Side-chain replacements in an antibody Fv against a Spongiibacter helicase

A helical glutamate, held by both a tyrosine and an arginine of the starting antibody Fv, marks the modelled binding site on the replicative DNA helicase from Spongiibacter. All structures and binding effects described here are computed predictions, not measurements.

Target sequence: MSAPLYDEIHCLTLNLLRAAEGNDRKGEAKAFQALKALCADNADTEADHPLQWEALGDFSNNVEQAITAYETGLACAERAGLDEYIASLNFALAEVFAEQQDLARALTHAQRASELSEQLDDGKFAEAVSELVAQLEQATTEQ

Starting design: VH: QVQLVQSGAEVKKPGASVKVSCKAFGYMPRGSSIHWVRQAPGQGLEWVGWILHYYPGTNYAQKFQGRVTMTRDTSISTAYMELSRLRSDDTAVYYCARLPRFGNYLDIWGQGTMVTVSS VL: DIQMTQSPSSVSASVGDRVTIACRASESISNYLNWYQQRPGKAPQLLIYAATSLQSGVPSRFSGSGSGTDFTLTINSLQPEDFATYYCQQSDLSQFTFGGGTKLEIK

A model of the two together, with the target as the first chain:
Amino acid sequence: MSAPLYDEIHCLTLNLLRAAEGNDRKGEAKAFQALKALCADNADTEADHPLQWEALGDFSNNVEQAITAYETGLACAERAGLDEYIASLNFALAEVFAEQQDLARALTHAQRASELSEQLDDGKFAEAVSELVAQLEQATTEQ
Amino acid sequence: QVQLVQSGAEVKKPGASVKVSCKAFGYMPRGSSIHWVRQAPGQGLEWVGWILHYYPGTNYAQKFQGRVTMTRDTSISTAYMELSRLRSDDTAVYYCARLPRFGNYLDIWGQGTMVTVSS
Amino acid sequence: DIQMTQSPSSVSASVGDRVTIACRASESISNYLNWYQQRPGKAPQLLIYAATSLQSGVPSRFSGSGSGTDFTLTINSLQPEDFATYYCQQSDLSQFTFGGGTKLEIK
């Protein structure tokens, strides 16, 4: 299932990157709020899709906000059976929980991403997931 | 535990370019970035710019705009900083350092790369 | 560009002394202010982040204070390993700047 709002999401993420590179605080905030509104306005509609929630999480500078966006996107991906997004959103959550030192939740999400990566044709993603799992397993053992 | 290991010392003539590498050992989260900071002999720290570890995105200090290019190769977890049209006052130790995604601080530093520009 | 001014540029002190280092930003940076320690010949190391938060493994004799434009690093009861150069650094937005540094020398 393709993202119905892909072009709009792409435009907003480009605006976010340009604002950050140009040190444009107002433009960055405006683009982020537009992305957030896009996600909220289309939630649970035919235009809903995990891509916009993943983008919202990726550009969130607040950890709680990022987790909420990723979890919302994950639920969306699971309802739609979109394995690529289920894998990427579990990996994103694993990264966040690992940085927050929540090793248990990080490992749970990383292992789910690992299981799915075996079915996906993306060697770079699979390698990144495997690396994260190994680090989390080592950190857990050392506790 | 991430470690940043930089390429070895370089000696260059004025007008040349130098490319310094910074390899991350251990997992680098996709939202983190690599910052480059230099220090001329006997001087303080000077921020050069940053590159995102995974996603496209760079930001350069105005002083270096047009002379610095930062790239990365995600397959080998390596960031690069290339500085062109070198002058003698570019002689410095160049450090790479990690900025975590949800932090605003440089928590892990490479060992530094001495770049000497002399005729 | 946000300018960061450190004072003093150097200070001489003895083991056991209390030392205070100041850092001033040219405009408000809220609490986006970090402190780094650099021992001779070594890479800098993070000491304090978000103006007041002590990095893991840093001794409790180090403390940071301030917000807005005026910030202070305090070292209580100096130890021999504390003789180093200290840098403040603003981390507001995507552009970073460092203070000029404060060299702490043994008296």
């Amino acid at each position: 299932m393709s993202a119905p709002l892909y072009d709009e999401i792409h435009c907003l993420t480009l605006n976010l990157l340009r604002a950050a590179e140009g040190n444009d605080r107002k433009g960055e905030a405006k683009a982020f709020q537009a992305l957030k509104a896009l996600c909220a306005d289309n939630a649970d509609t035919e235009a809903d899709h995990p891509l916009q929630w993943e983008a919202l999480g990726d550009f969130s500078n607040n950890v709680e906000q990022a987790i909420t966006a990723y979890e919302t996107g994950l639920a969306c991906a699971e309802r739609a059976g979109l394995d690529e997004y289920i894998a990427s959103l579990n990996f994103a959550l694993a990264e966040v929980f690992a940085e927050q030192q929540d090793l248990a939740r990080a490992l749970t999400h990383a292992q789910r991403a690992s299981e799915l990566s075996e079915q996906l044709d993306d060697g770079k993603f699979a390698e990144a997931v495997s690396e994260l799992v190994a680090q989390l397993e080592q950190a857990t053992t050392e506790q | 535990q991430v470690q940043l290991v930089q390429s070895g010392a370089e000696v260059k003539k004025p007008g040349a370019s130098v490319k310094v590498s910074c390899k991350a050992f251990g997992y680098m989260p996709r939202g983190s970035s690599i910052h480059w900071v230099r220090q001329a002999p006997g001087q303080g720290l000077e921020w050069v710019g940053w590159i995102l570890h995974y996603y496209p995105g760079t930001n350069y200090a105005q002083k270096f705009q047009g002379r610095v290019t930062m790239t990365r190769d995600t397959s080998i977890s390596t960031a690069y900083m290339e500085l062109s049209r070198l002058r003698s006052d570019d002689t410095a130790v160049y450090y790479c350092a990690r900025l975590p995604r949800f932090g605003n601080y440089l928590d892990i530093w490479g060992q530094g790369t001495m770049v000497t520009v002399s005729s | 560009d946000i300018q960061m001014t450190q004072s003093p540029s150097s200070v001489s002190a003895s083991v056991g002394d209390r030392v205070t280092i100041a850092c001033r930003a040219s405009e408000s940076i809220s609490n986006y202010l970090n402190w780094y320690q650099q021992r001779p010949g070594k890479a800098p190391q993070l000491l304090i982040y978000a103006a007041t938060s002590l990095q893991s493994g840093v001794p409790s004799r180090f403390s940071g204070s301030g917000s807005g434009t005026d910030f202070t690093l305090t070292i209580n009861s100096l130890q021999p390993e504390d003789f180093a150069t200290y840098y403040c650094q603003q981390s507001d937005l995507s552009q970073f700047t460092f203070g000029g540094g404060t060299k702490l020398e043994i008296k």

That glutamate is Glu95. Binder residues carry the prefix VH or VL, and unprefixed residues belong to the target. Numbering is sequential along each chain and follows no antibody scheme. Each candidate is made from, and compared with, the baseline, which is the best design so far.

(1) VH Phe102Asp, in CDR-H3, ranks far worse than the starting design. The phenylalanine lies against Asn61, Asn62, Val63, Ala66, Val96 and Glu99. The aspartate variant cannot be placed reliably, so its contacts are unknown, but a carboxylate probably suits neither this partly nonpolar surface nor the nearby Glu99.

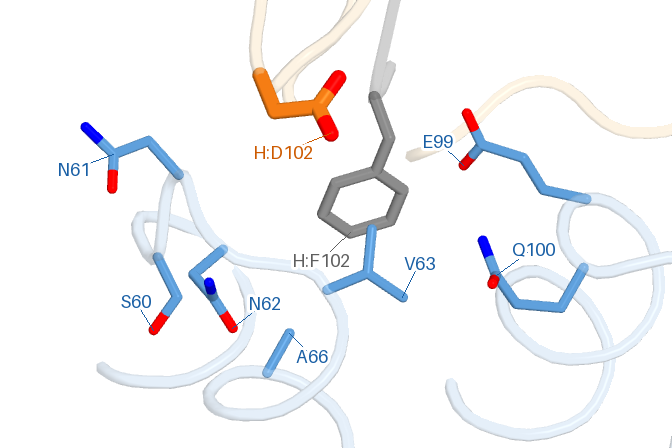
VH Phe102Asp near Asn61, Val63, Ala66 and Glu99, with the old side chain gray, the new one orange and target residues blue. Throughout, dashed lines are the polar contacts of just the one model drawn; the text goes by what most predictions agree on, which may be fewer bonds.

(2) VH Gly57Ala, in CDR-H2, is predicted to bind far better and becomes the baseline. Glycine only grazes Glu21, whereas alanine rests on both Leu17 and Glu21. VH Trp50 also gains contact with Ala20, although VH Tyr27 loses Ala128 and VH Arg101 loses Asp58. The methyl group plausibly fills a small gap against the target helix and may also steady the loop.

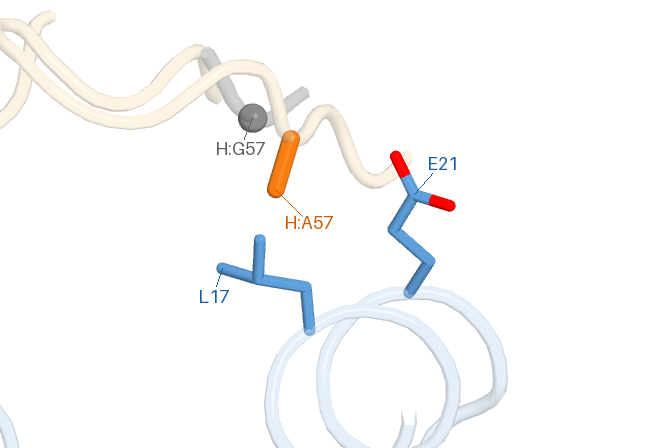
VH Gly57Ala beside Leu17 and Glu21.

(3) VL Leu93Ser, in CDR-L3, leaves predicted binding about the same and is not kept. Leucine leans on Arg25, which serine hardly reaches, so this contact appears to contribute little.

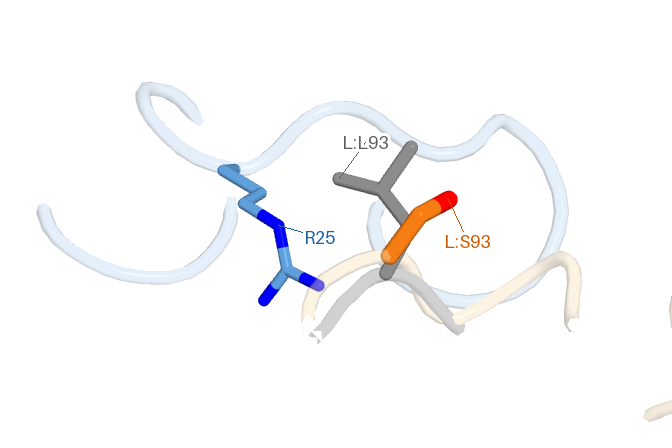
VL Leu93Ser beside Arg25.

(4) VH Pro100Gly, in CDR-H3, is predicted to weaken binding. Either residue makes only marginal contact with Glu99. Elsewhere, the salt bridge from VH Arg30 to Glu95 disappears, as do hydrogen bonds from the VH Phe102 backbone to Glu99 and from VL Ser94 to Asn23, with only some new packing in return. Proline may hold the loop in a shape that flexible glycine does not maintain.

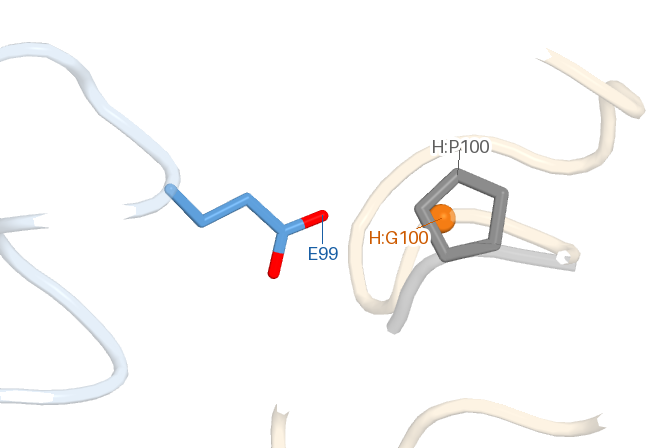
VH Pro100Gly near Glu99.

(5) With VH Asn59Thr, in CDR-H2, predicted affinity decreases. Asparagine hydrogen-bonds to Asn23 and the Ala20 backbone. Threonine bonds to the Glu21 backbone instead, and VH Ala57 loses contact with Leu17. The longer amide seems better matched to the end of this helix.

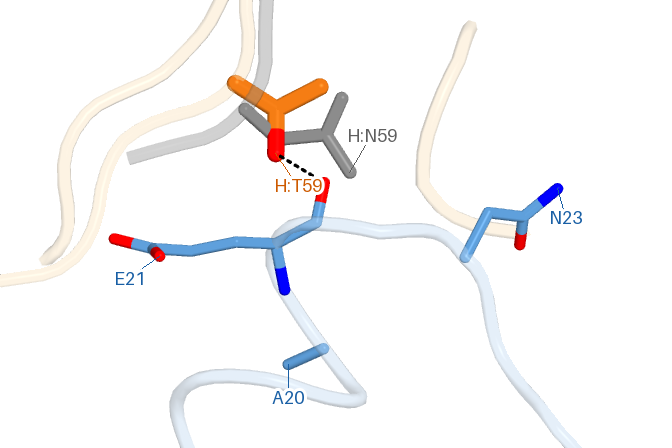
VH Asn59Thr with Ala20, Glu21 and Asn23.

(6) VH Pro56Ile, in CDR-H2, ranks about level with the baseline, which stays in place. Both side chains merely brush Leu17 and Glu21, so the extra hydrophobic bulk finds little to cover.

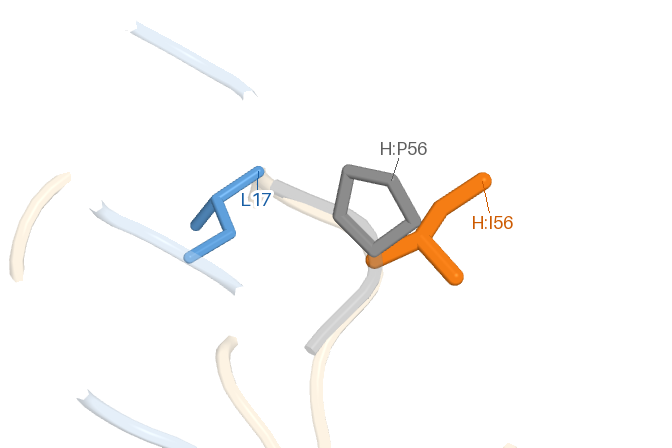
VH Pro56Ile near Leu17.

(7) For VH Ala57Tyr, predicted binding is far weaker. Tyrosine keeps Leu17 but gives up Glu21, and VH Trp50 leaves Ala20. VH Arg30 gains contact with Phe91 but loses its salt bridges to Glu54 and Asp58. Taken with candidate 2, this suggests a space that fits a methyl group but cannot take a ring without displacing neighbouring contacts.

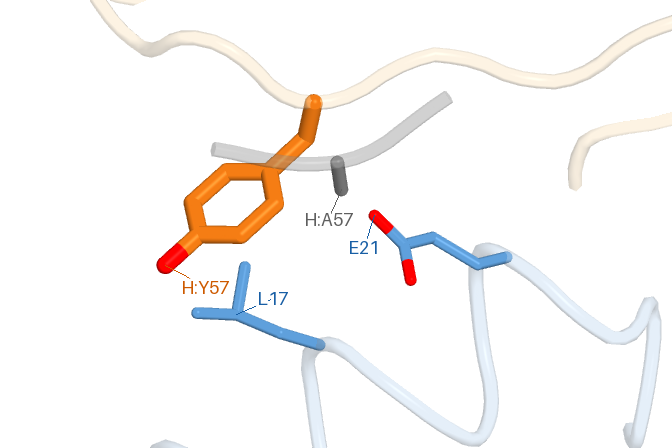
VH Ala57Tyr beside Leu17 and Glu21.

(8) VL Ser94Tyr, in CDR-L3, is predicted to strengthen binding and is carried forward. Serine offers just a hydrogen bond to Asn23. Tyrosine spreads over Ala20, Asn23, Asp24, Arg25 and Glu28, and hydrogen-bonds to Glu28 and the Asp24 backbone. A broad ring with a polar tip appears well suited to this largely polar patch.

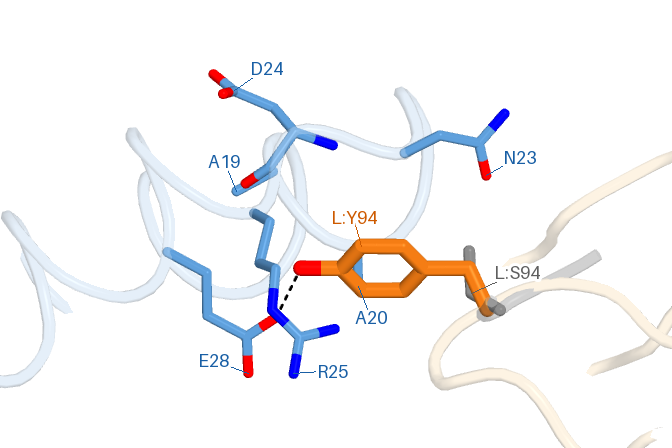
VL Ser94Tyr with Ala20, Asn23, Asp24, Arg25 and Glu28.

(9) VH Phe102Asn is predicted to bind far worse. Of the phenylalanine's partners, asparagine retains only Val63. CDR-H1 contacts also shift, with VH Arg30 trading its bonds to Glu95 for one to Ser88. Because a neutral replacement also fares badly, loss of the large nonpolar ring probably explains much of candidate 1 as well.

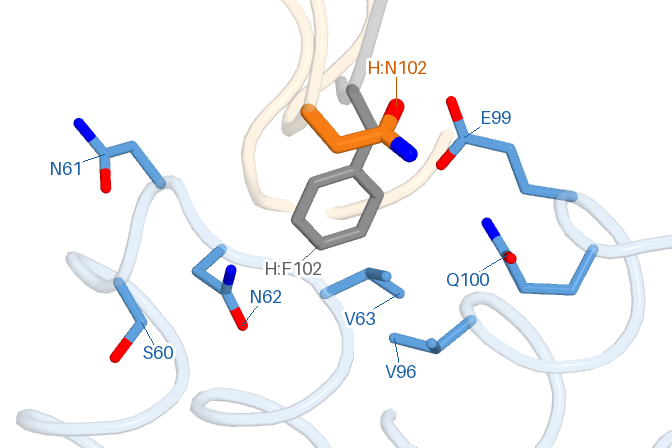
VH Phe102Asn with Asn61, Asn62, Val63, Val96 and Glu99.

(10) VH Tyr55Asp, in CDR-H2, sharply decreases predicted affinity. Tyrosine sits against Leu17, Asp58 and Phe59 and hydrogen-bonds to Asp58, while aspartate makes no lasting contact. Neighbouring VH Pro56 and VH Ala57 both lose Leu17, and VH Arg30 loses its salt bridge to Glu54. The short acid is probably unable to cover this surface and may be repelled by Asp58.

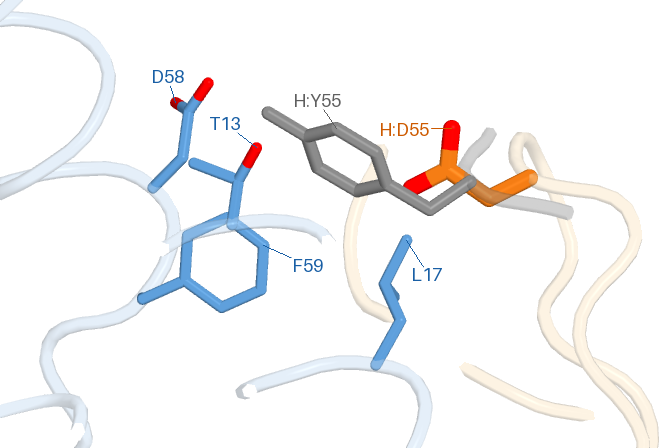
VH Tyr55Asp with Thr13, Leu17, Asp58 and Phe59.

(11) VH Arg30Thr, in CDR-H1, ranks about the same and is not adopted. Arginine forms salt bridges with Glu54, Asp58 and Glu95. Threonine forfeits these, but keeps the backbone hydrogen bond to Glu95 and adds one from its hydroxyl. The salt bridges may yield little net benefit, since charged groups must shed water to pair.

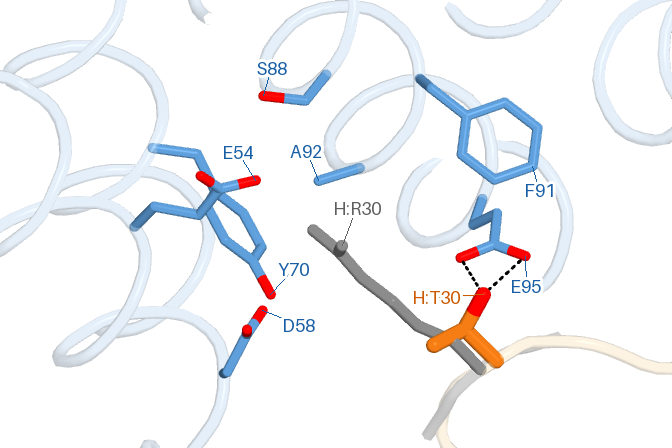
VH Arg30Thr with Glu54, Asp58 and Glu95.

(12) VH Pro56Lys has no clear effect on predicted binding, and proline stays. In the current baseline proline contacts Leu17, whereas lysine only skims Leu17 and Glu21 and forms no salt bridge. As in candidate 6, the position seems tolerant.

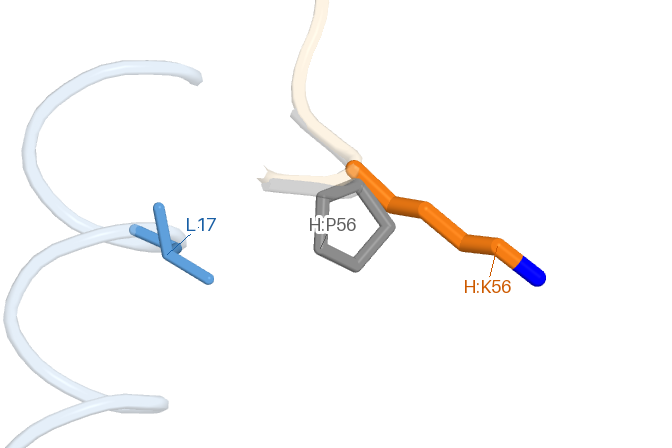
VH Pro56Lys near Leu17.

(13) VL Tyr94Gln ranks worse. Glutamine preserves contact with Ala20 and Asn23 and the hydrogen bond to Glu28, but no longer engages Asp24 or Arg25. VH Pro56 also loses Leu17. Reaching Glu28 thus seems insufficient to match the ring's wider coverage.

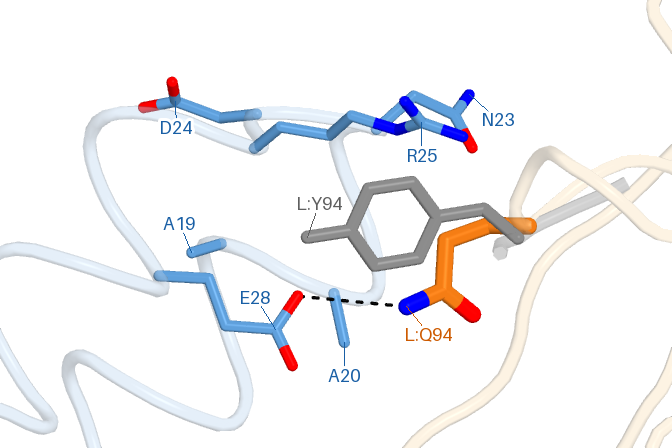
VL Tyr94Gln with Ala20, Asn23, Asp24, Arg25 and Glu28.

(14) With VH Arg101Leu, in CDR-H3, predicted binding is weaker. Arginine lies along Asp58 and hydrogen-bonds to Tyr70 and the target backbone at Gly57 and Ser60. Leucine has no polar group for these bonds and settles against Val96 and Glu99. VH Phe102 loses its hold on Glu99, and VH Arg30 its salt bridge to Glu95. Nonpolar contact apparently cannot make up the difference.

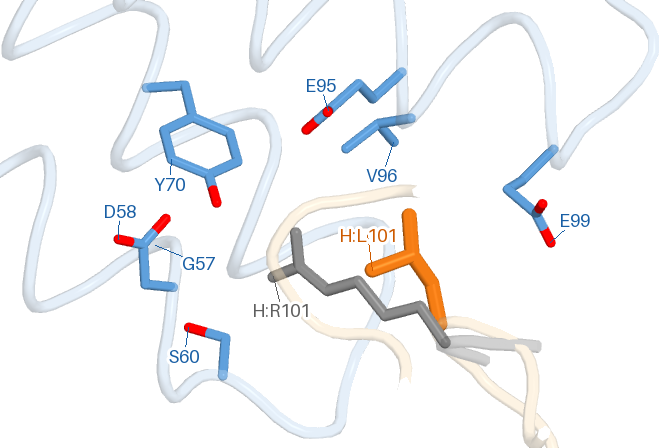
VH Arg101Leu with the target's Gly57, Ser60, Tyr70, Val96 and Glu99.

(15) VH Arg101Lys is predicted to bind about as well as the baseline and is not kept. Lysine loses the Tyr70 bond but donates hydrogen bonds to the target backbone at Gly57, Asp58 and Ser60. Satisfying this stretch of backbone may matter more than the particular donor group.

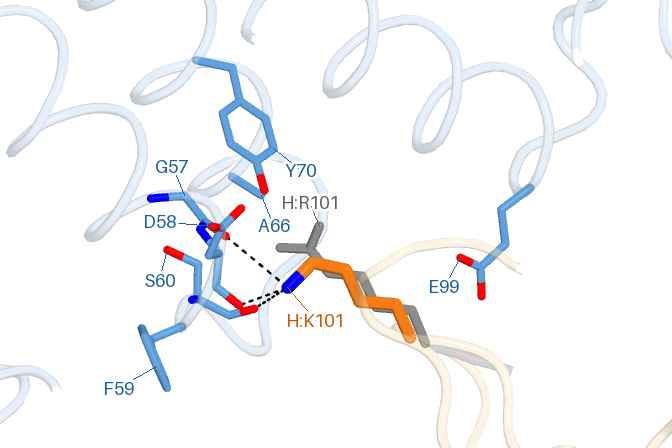
VH Arg101Lys with the target's Gly57, Asp58, Ser60 and Tyr70.

(16) VH Arg101Gln increases predicted affinity and becomes the baseline. Glutamine gives up arginine's bonds to Tyr70 and Glu99 and hydrogen-bonds to the target backbone at Gly57, Asp58 and Ser60, so positive charge seems unnecessary. In CDR-H1, VH Pro29 gains Val96 and Glu99, VH Tyr27 exchanges a bond to Gln135 for one to Glu131, and VH Arg30 releases Glu95. Lysine reaches the same backbone, so those bonds alone do not explain the gain. The CDR-H1 shift or the easier burial of a neutral amide may contribute.

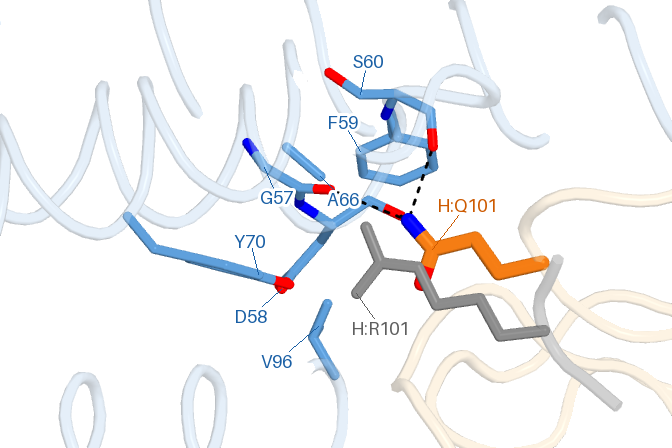
VH Arg101Gln with the target's Gly57, Asp58, Ser60 and Tyr70.

The best design overall is candidate 16, which carries VH Gly57Ala + VH Arg101Gln + VL Ser94Tyr. It ranks far better than the start, and its interface is predicted with confidence.

Final design: VH: QVQLVQSGAEVKKPGASVKVSCKAFGYMPRGSSIHWVRQAPGQGLEWVGWILHYYPATNYAQKFQGRVTMTRDTSISTAYMELSRLRSDDTAVYYCARLPQFGNYLDIWGQGTMVTVSS VL: DIQMTQSPSSVSASVGDRVTIACRASESISNYLNWYQQRPGKAPQLLIYAATSLQSGVPSRFSGSGSGTDFTLTINSLQPEDFATYYCQQSDLYQFTFGGGTKLEIK

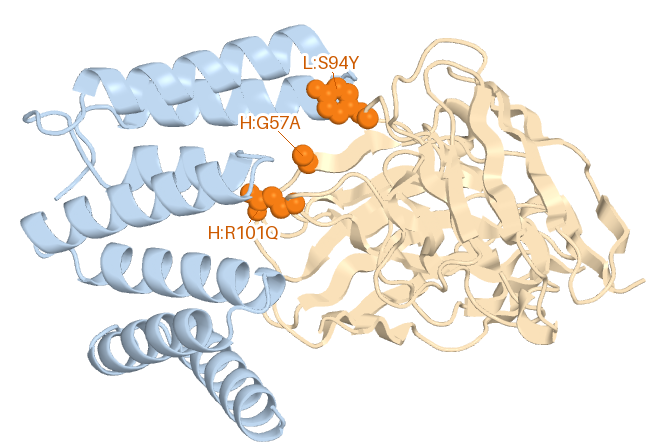
The final complex, with the target pale blue, the binder pale orange and side chains that differ from the start as orange spheres.

Against this target, the predictions favor aromatic side chains on three patches: VH Phe102 against Val63, Ala66 and Val96, VH Tyr55 against Leu17, Asp58 and Phe59, and VL Tyr94 across the surface from Ala20 to Glu28. They also favor a methyl-sized side chain at VH 57, an amide at VH 59, proline at VH 100, and a hydrogen-bond donor at VH 101, where glutamine is the best of those tried.

VH 30, VH 56 and VL 93 tolerate the replacements tested. The predictions disfavor short acidic or polar residues in place of the aromatic rings, a bulky ring at VH 57, threonine at VH 59, glycine at VH 100 and a purely nonpolar side chain at VH 101.